The target is an RHS repeat protein from Pseudomonadota.

Target sequence: FADALGNKTAYEYKTGQLAKVSHPDKTEERFDYDAEGRLLTHSDGLDRCTTWSYTAAGLLAERIDANEHTLRYRWDKLGRLIGLENENESKATFFYDPVGRLLQETGFDGLVTRYQ

Starting binder sequence: SSERDREKFRELKAQLDELLEEAERGEISPEEAREKFAPIFLDLFKKFDPNSLGSIIAEAVMLQAQQRLNKIFARQEQ

Predicted complex (target, then binder):
């Protein structure tokens, strides 16, 4: 799709994965992947870089944003997200019923949300 | 609010599940799937505070969907 001046967003792929986006204003975003095809880095049009790492099981382990703030993920044995820890050591938690429905979450601010 | 975040998350997941199902059934080409996936993927990076709980969860879902699409297309190219 083009803007009012005919400028278009362009997409470039490598090995079937989105590798570069060129915006109408000439800025570029870049994406890099590991050998398993998992996203490792994203650089936005202002050269702000975010990185991700993964557990041996292929689940997200950590994200480091452009300000060097870390986010850590915690998973249960079934691969469900049960916790997050941000750069301030604040935690978010998630609880599930035996069939995997989300019952409760606690946000980084301690706010509890319950589901039926 | 958290209700709006949950609704956005459900909608995102539904779109991704539908795309994954179409790809698994061979109903779209890899090119068509990439064209549908890219704007959804990019919207994730543009539309939310990266530190909000909703955006963090949506990002994790999106990254898992990307891995699944990559596997589907690798199978189809064999």

Every structure and binding outcome here comes from computation, not from experiment.

## Mutant 1

What happens when L53Q and I56D make the binder's third helix more polar? Leu53 rests against the target's Phe94 and Glu105, and Ile56 against its Leu71, Leu84 and Phe108.

Predicted affinity is far lower, so the starting design remains the running best. The mutant cannot be placed reliably on the target. Burying a charged aspartate among hydrophobic residues is probably costly, though either mutation could be responsible.

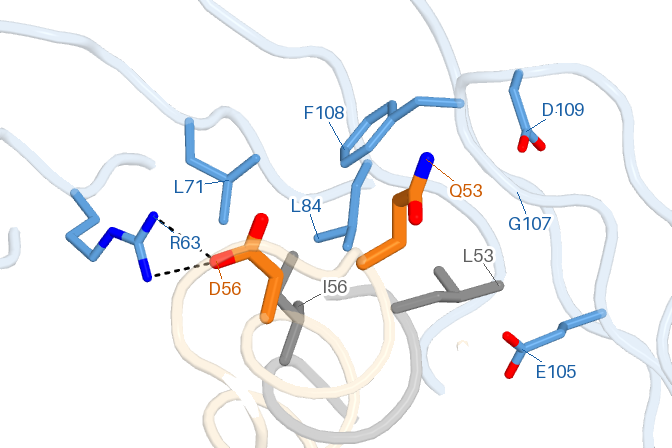
L53Q and I56D, with old side chains in gray, new ones in orange, and target residues including Leu71, Leu84 and Phe108 in blue. These views use one predicted model apiece and draw its polar contacts as dashes; the text goes by what most predictions agree on, which may be fewer bonds.

## Mutant 2

How does the binder respond to K46V, L53E and E59K? Its Lys46, in helix 2, grazes target His23 and Glu29. In helix 3, Leu53 meets target Phe94 and Glu105, while Glu59 hydrogen-bonds to target Trp52 and forms a salt bridge with target Arg63.

The set is predicted to weaken binding greatly, and no dependable arrangement emerges. Charge repulsion is a plausible cause, since Glu53 would face target Glu105 and Lys59 would face target Arg63.

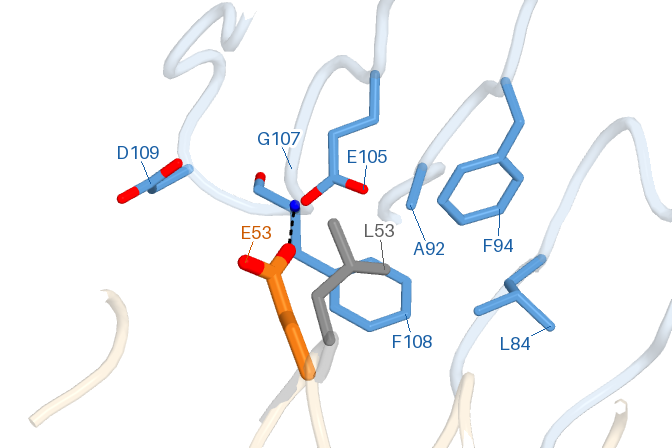
L53E near target Phe94, Glu105 and Phe108.

## Mutant 3

What do N51D, L53M and L63R do together? The binder's loop residue Asn51 skims target Arg63 and Asp65, Leu53 meets target Phe94 and Glu105, and Leu63 in helix 3 nestles against target Leu39, Trp52 and Leu60.

This mutant is expected to be a weaker binder. Met53 finds target Ala92, Phe94 and Phe108, but the new arginine loses target Leu60, and binder Glu59 stops leaning on target Trp52. A charge at position 63 may suit this hydrophobic patch poorly.

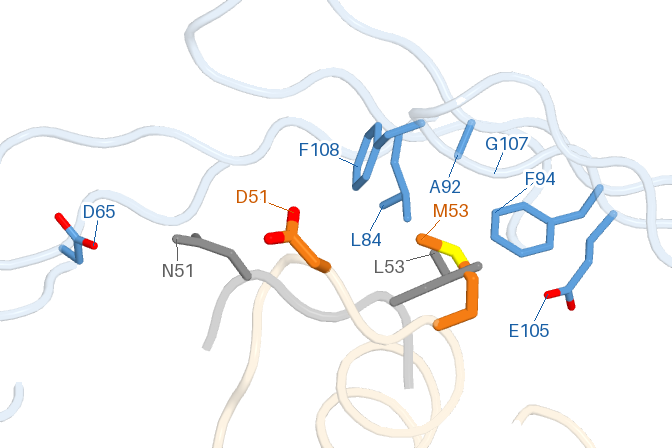
L53M and N51D with target Asp65, Ala92, Phe94 and Phe108.

## Mutant 4

Where do S2D, R34E, F45V and L63H lead? Ser2 in helix 1 has no steady partner. In helix 2, Arg34 touches target Tyr13 and Gly16, and Phe45 touches target Phe31 and His42. Leu63 covers target Leu39, Trp52 and Leu60.

Predicted affinity is about the same, and the mutations are not kept. His63 retains the leucine's neighbors and adds hydrogen bonds to target Trp52 and Tyr54. Glu34 bonds to the backbone of target Leu18, while Val45 loses contact, so gains and losses may cancel.

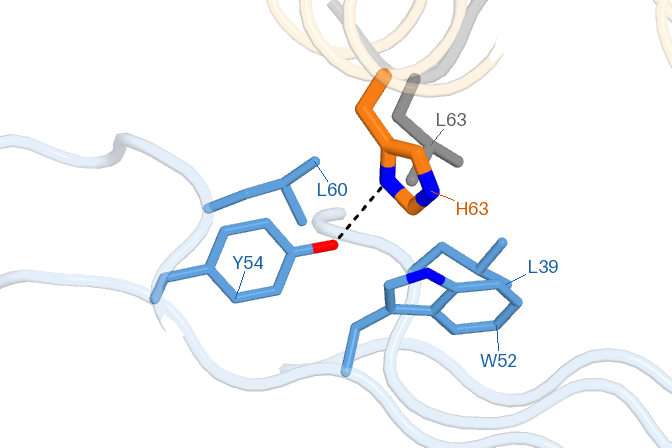
L63H among target Leu39, Trp52, Tyr54 and Leu60.

## Mutant 5

What comes of replacing two binder phenylalanines through F41Q and F48Y? Phe41 in helix 2 lies against target Phe31, while Phe48 in the following loop makes no lasting contact.

Predicted affinity is far higher, and this mutant becomes the running best. Gln41 only brushes the target, but binder Tyr48 and Glu59 now rest against target Arg63, and binder Phe45 reaches target Leu39. Tyrosine's polar ring may suit the arginine, although the two mutations' effects cannot be separated.

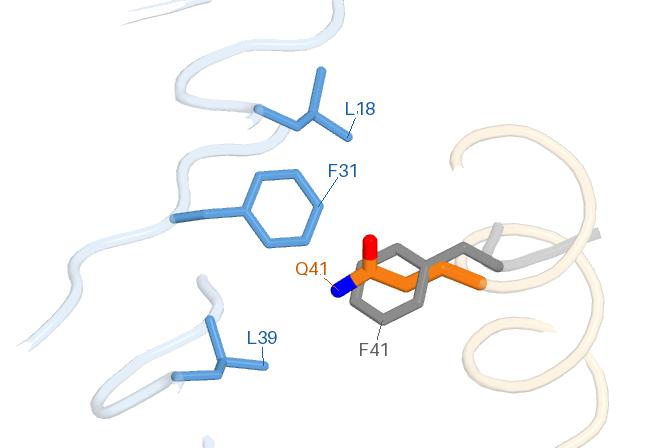
F41Q beside target Leu18, Phe31 and Leu39.

## Mutant 6

How does this new running best take R6W, F45M, Y48E and L63F? Arg6 in helix 1 touches target Tyr115, and Tyr48 touches target Arg63. Phe45 and Leu63 share the hydrophobic surface around target Leu39 and Trp52.

The combination is predicted to weaken binding. Trp6 adds target Leu102, Phe63 adds target Tyr54, and Met45 gives up target Leu39. Neither Glu48 nor Glu59 lies against target Arg63, a loss that may outweigh new hydrogen bonds from the binder's loop to that arginine.

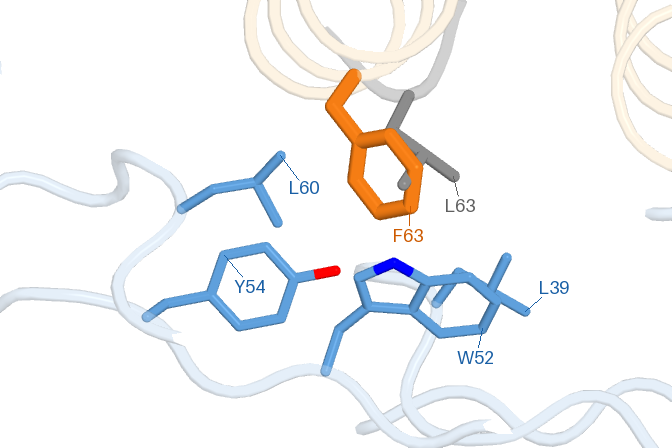
L63F with target Leu39, Trp52, Tyr54 and Leu60.

## Mutant 7

What does the added bulk of E35Y, L42F and A60L bring? In helix 2, Glu35 grazes target Tyr13, and Leu42 sits among target Tyr11, Val21 and Phe31. Ala60 in helix 3 just reaches target Leu60.

A much weaker binder is expected. Tyr35 stays peripheral and the new leucine reaches target Trp75, but Phe42 trades target Tyr11 and Phe31 for His23. The rigid ring may fit badly where a branched leucine sat.

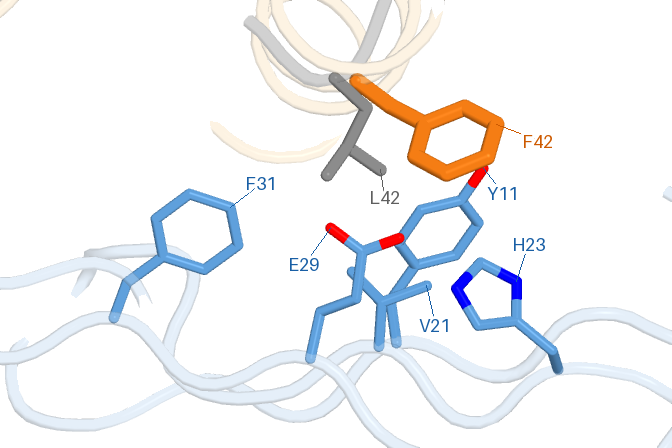
L42F near target Tyr11, Val21, His23 and Phe31.

## Mutant 8

And what of A38V, L42W and I56W? Ala38 in helix 2 touches target Tyr11, Leu42 meets target Tyr11, Val21 and Phe31, and Ile56 meets target Leu71, Leu84 and Phe108.

Predicted affinity falls far below that of the running best. The binder's placement is too uncertain to read contacts from, but the tryptophans may overfill sites that accommodate smaller side chains.

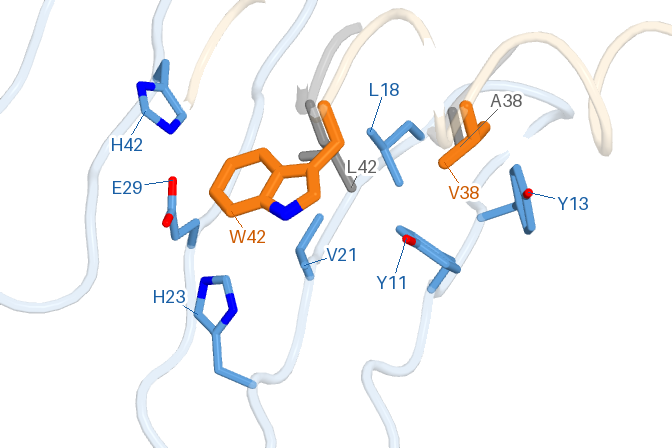
L42W and A38V with target Tyr11, Leu18 and Val21.

## Mutant 9

What follows from F45L, A60V and N70F? Phe45 contacts target Phe31, Leu39, His42 and Trp52, and Ala60 skims target Leu60. Asn70, late in helix 3, hydrogen-bonds to the backbone of target Gly37.

These mutations are predicted to strengthen binding, and all three join the running best. Leu45 keeps the old neighbors except target Leu39, Val60 engages target Leu60 and Tyr73, and Phe70 spreads over target Gln17, Glu36 and Gly37. Binder Gln41 also gains a hydrogen bond to target Tyr33. Fuller packing along helix 3 is a likely contributor.

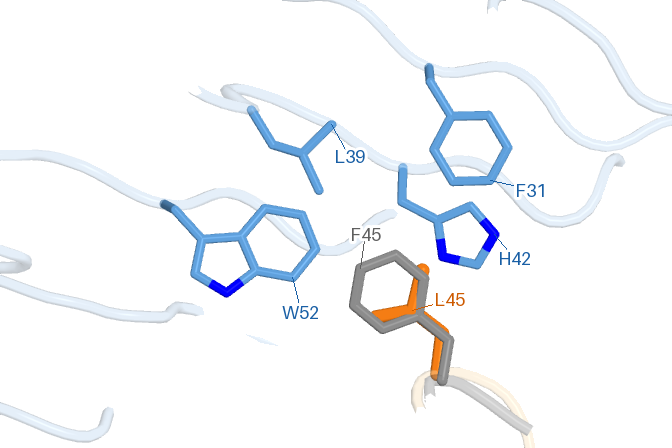
F45L among target Phe31, Leu39, His42 and Trp52.

## Mutant 10

How do E59L, Q66Y and Q67K play out in helix 3? Glu59 bonds to target Trp52 and Arg63. Gln66 and Gln67 hydrogen-bond to the target backbone at Gly37 and Glu36, respectively.

Predicted affinity is much lower. Leu59 still touches target Trp52 but can form neither the hydrogen bond nor the salt bridge. Tyr66 lies against target Tyr33 and Leu39, Lys67 hardly makes contact, and binder Lys71 loses its salt bridge to target Glu36. Removing these polar links together probably explains the drop.

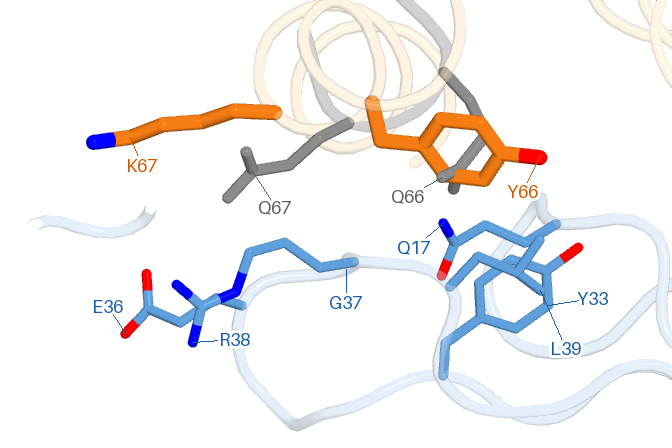
Q66Y and Q67K near target Tyr33, Glu36, Gly37 and Leu39.

## Mutant 11

What is the effect of R34F, I56F, Q67G and K71N? Arg34 hydrogen-bonds through its backbone to target Tyr13, and Ile56 sits against target Leu71, Leu84 and Phe108. Gln67 and Lys71 both hold target Glu36.

The mutant is expected to be a far weaker binder. Phe34 shifts toward target Gln17, and Phe56 keeps the isoleucine's partners. Gly67 loses contact and Asn71 only grazes target Glu36, so releasing that target loop may be the main cost.

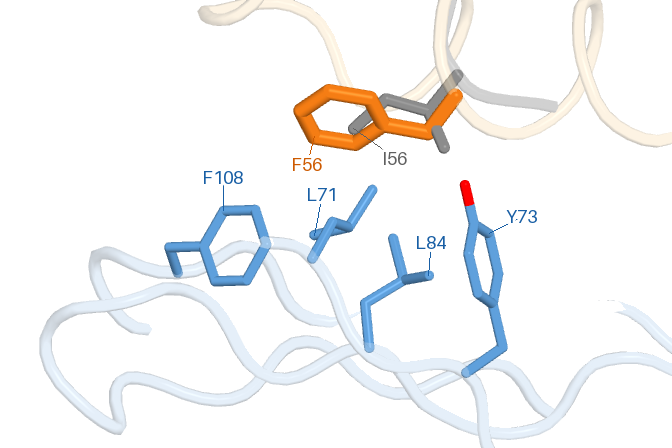
I56F with target Leu71, Tyr73, Leu84 and Phe108.

## Mutant 12

How do R6Y, Q66E and F70T compare with the running best? There, Arg6 touches target Tyr115, Gln66 meets target Tyr33 and Gly37, and Phe70 covers target Gln17, Glu36 and Gly37.

They are predicted to weaken binding. Glu66 gains a hydrogen bond to target Gln17, but Tyr6 has no steady partner and Thr70 scarcely reaches the surface. Threonine is probably too small to replace the ring's broad contact.

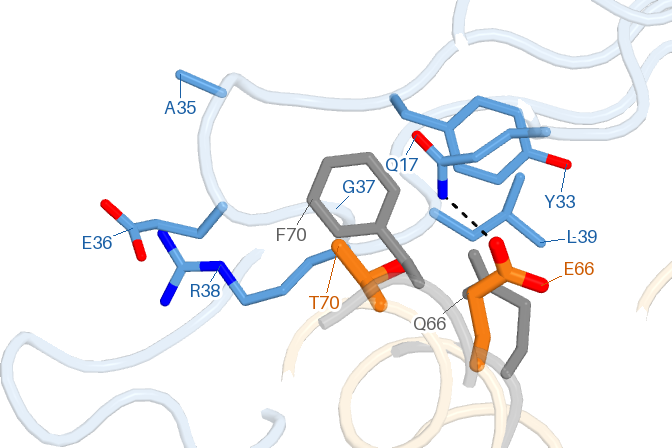
Q66E and F70T beside target Gln17, Tyr33, Glu36 and Gly37.

## Mutant 13

What happens with A38V, L45Y, E59D and Q66N? Ala38 touches target Tyr11, and Leu45 touches target Phe31, His42 and Trp52. Glu59 links target Trp52 and Arg63, while Gln66 meets target Tyr33 and Gly37.

Predicted affinity is lower. Val38 adds target Leu18, Tyr45 keeps the same neighbors, and Asn66 bonds to target Gln17. Asp59, however, only brushes target Arg63, and binder Tyr48 loses that contact. Aspartate preserves the charge but appears to lack the necessary reach.

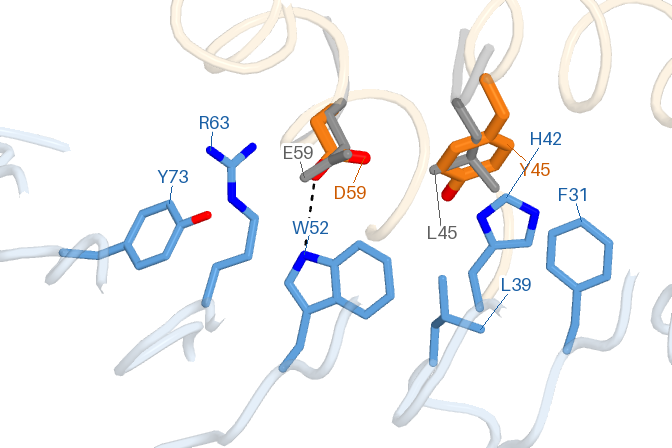
L45Y and E59D with target Phe31, His42, Trp52 and Arg63.

## Mutant 14

Where do R6Y, P39S, L42H and Y48W take the binder? Arg6 meets target Tyr115, Pro39 in helix 2 grazes target Tyr11, and Tyr48 leans on target Arg63. Leu42 lies among target Tyr11, Leu18, Val21 and Phe31.

Much weaker binding is predicted. Tyr6 keeps its partner, but Ser39 and Trp48 have none. His42 bonds to target Glu29 and retains only Val21 of the target's hydrophobic cluster. Lost packing at positions 42 and 48 is a likely cause.

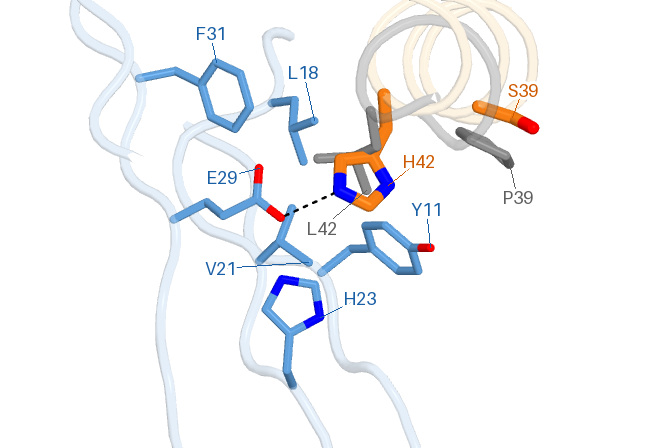
L42H and P39S near target Tyr11, Val21, Glu29 and Phe31.

## Mutant 15

What do R34F, P39A and Y48T change? Arg34 contacts target Tyr13 and Gly16, Pro39 skims target Tyr11, and Tyr48 rests on target Arg63.

This is expected to be a weaker binder. Phe34 exchanges target Tyr13 for Gln17, Ala39 and Thr48 make no lasting contact, and binder Ala38, Gln41 and Leu45 each lose an interaction. Helix 2 may sit less snugly, compounding the loss of the tyrosine.

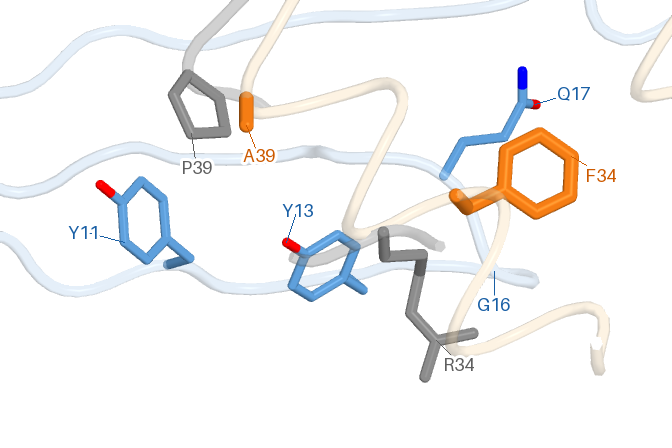
R34F and P39A with target Tyr11, Tyr13, Gly16 and Gln17.

## Mutant 16

How does the binder fare with R34Y, L44V, I57R and Q66G? Arg34 meets target Tyr13 and Gly16, while Leu44, also in helix 2, has no steady partner. In helix 3, Ile57 touches target Phe94, and Gln66 touches target Tyr33 and Gly37.

Predicted affinity is higher, and all four mutations pass into the running best. Tyr34 spans target Tyr13, Gly16 and Gln17, and Arg57 keeps target Phe94. Val44 stays out of contact, and Gly66 just grazes target Gln17. Binder Leu53 now reaches target Ala92 and Val60 reaches target Trp75, suggesting that helix 3 settles more closely.

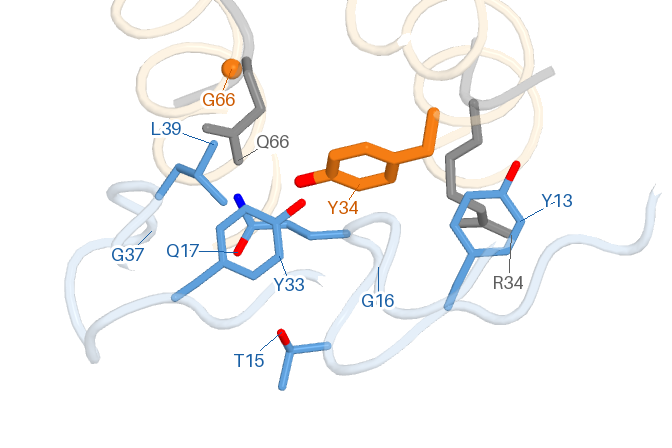
R34Y and Q66G beside target Tyr13, Gly16, Gln17 and Tyr33.

## Mutant 17

What results from trimming two side chains with K46A and F73A? Neither Lys46 in helix 2 nor Phe73 in helix 3 has a steady target contact in the running best.

Predicted affinity is essentially unchanged, and the running best stands. Neither alanine engages the target, consistent with these positions contributing little.

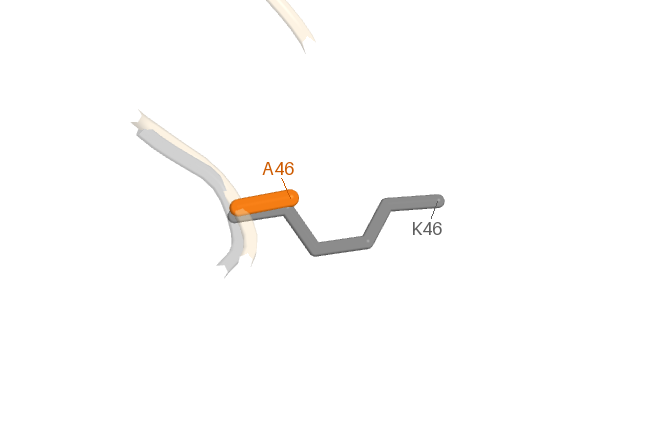
K46A, with no target residue close enough to be drawn.

## Mutant 18

What about R6W, Y34L, A38Y and I56M? Arg6 contacts target Leu102 and Tyr115, and Tyr34 spans target Tyr13, Gly16 and Gln17. Ala38 meets target Tyr11 and Leu18, and Ile56 meets target Leu71, Leu84 and Phe108.

Binding is expected to be about as strong as before, so the mutations are left behind. Trp6 and Met56 keep the same neighbors. Leu34 retains only target Tyr13, while Tyr38 covers target Tyr13, Gln17 and Leu18, perhaps standing in for the ring removed one turn away.

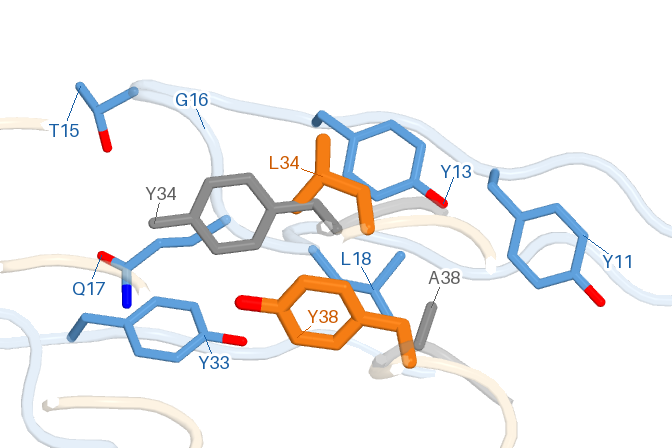
A38Y and Y34L near target Tyr11, Tyr13, Gln17 and Leu18.

## What the predictions favor

The best design overall is mutant 16, with far higher predicted affinity than the start. It carries R34Y, F41Q, L44V, F45L, F48Y, I57R, A60V, Q66G and N70F.

Final binder sequence: SSERDREKFRELKAQLDELLEEAERGEISPEEAYEKFAPIQLDVLKKYDPNSLGSIRAEVVMLQAGQRLFKIFARQEQ

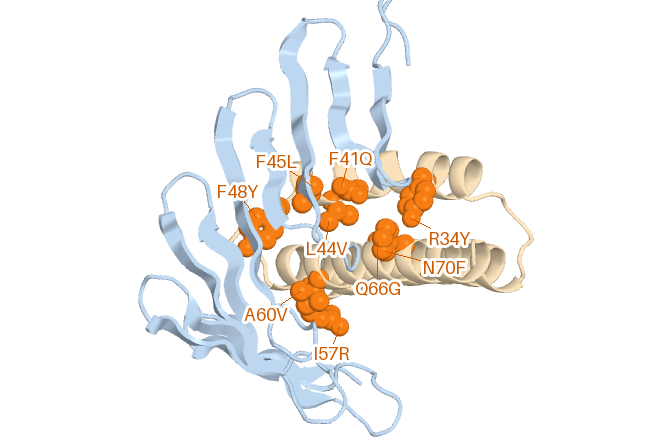
The whole final complex, with the target in pale blue, the binder in pale orange, and side chains that differ from the start as orange spheres.

Because every mutant combines mutations, preferences at single positions are inferences. Against the target's strands, the predictions favor moderately sized hydrophobic side chains: binder Leu42 and Leu45 around target Phe31, Leu53 and Ile56 around target Phe108, and Val60 and Leu63 around target Leu60. Methionine at 56 and histidine at 63 appear tolerable. Near target Gln17, the rings of binder Tyr34 and Phe70 extend the covered surface.

The favored polar contacts depend on reach as well as chemistry. Binder Glu59 links target Trp52 and Arg63, with Tyr48 alongside the arginine. Binder Gln41 bonds to target Tyr33, while Gln67 and Lys71 hold target Glu36.

The predictions argue against aromatic rings at binder position 42, strongly polar residues at 53 and 56, large rings at 56, and arginine at 63. They also disfavor replacing the binder's Tyr48, Glu59 or Gln67, since every mutant that does so has lower predicted affinity.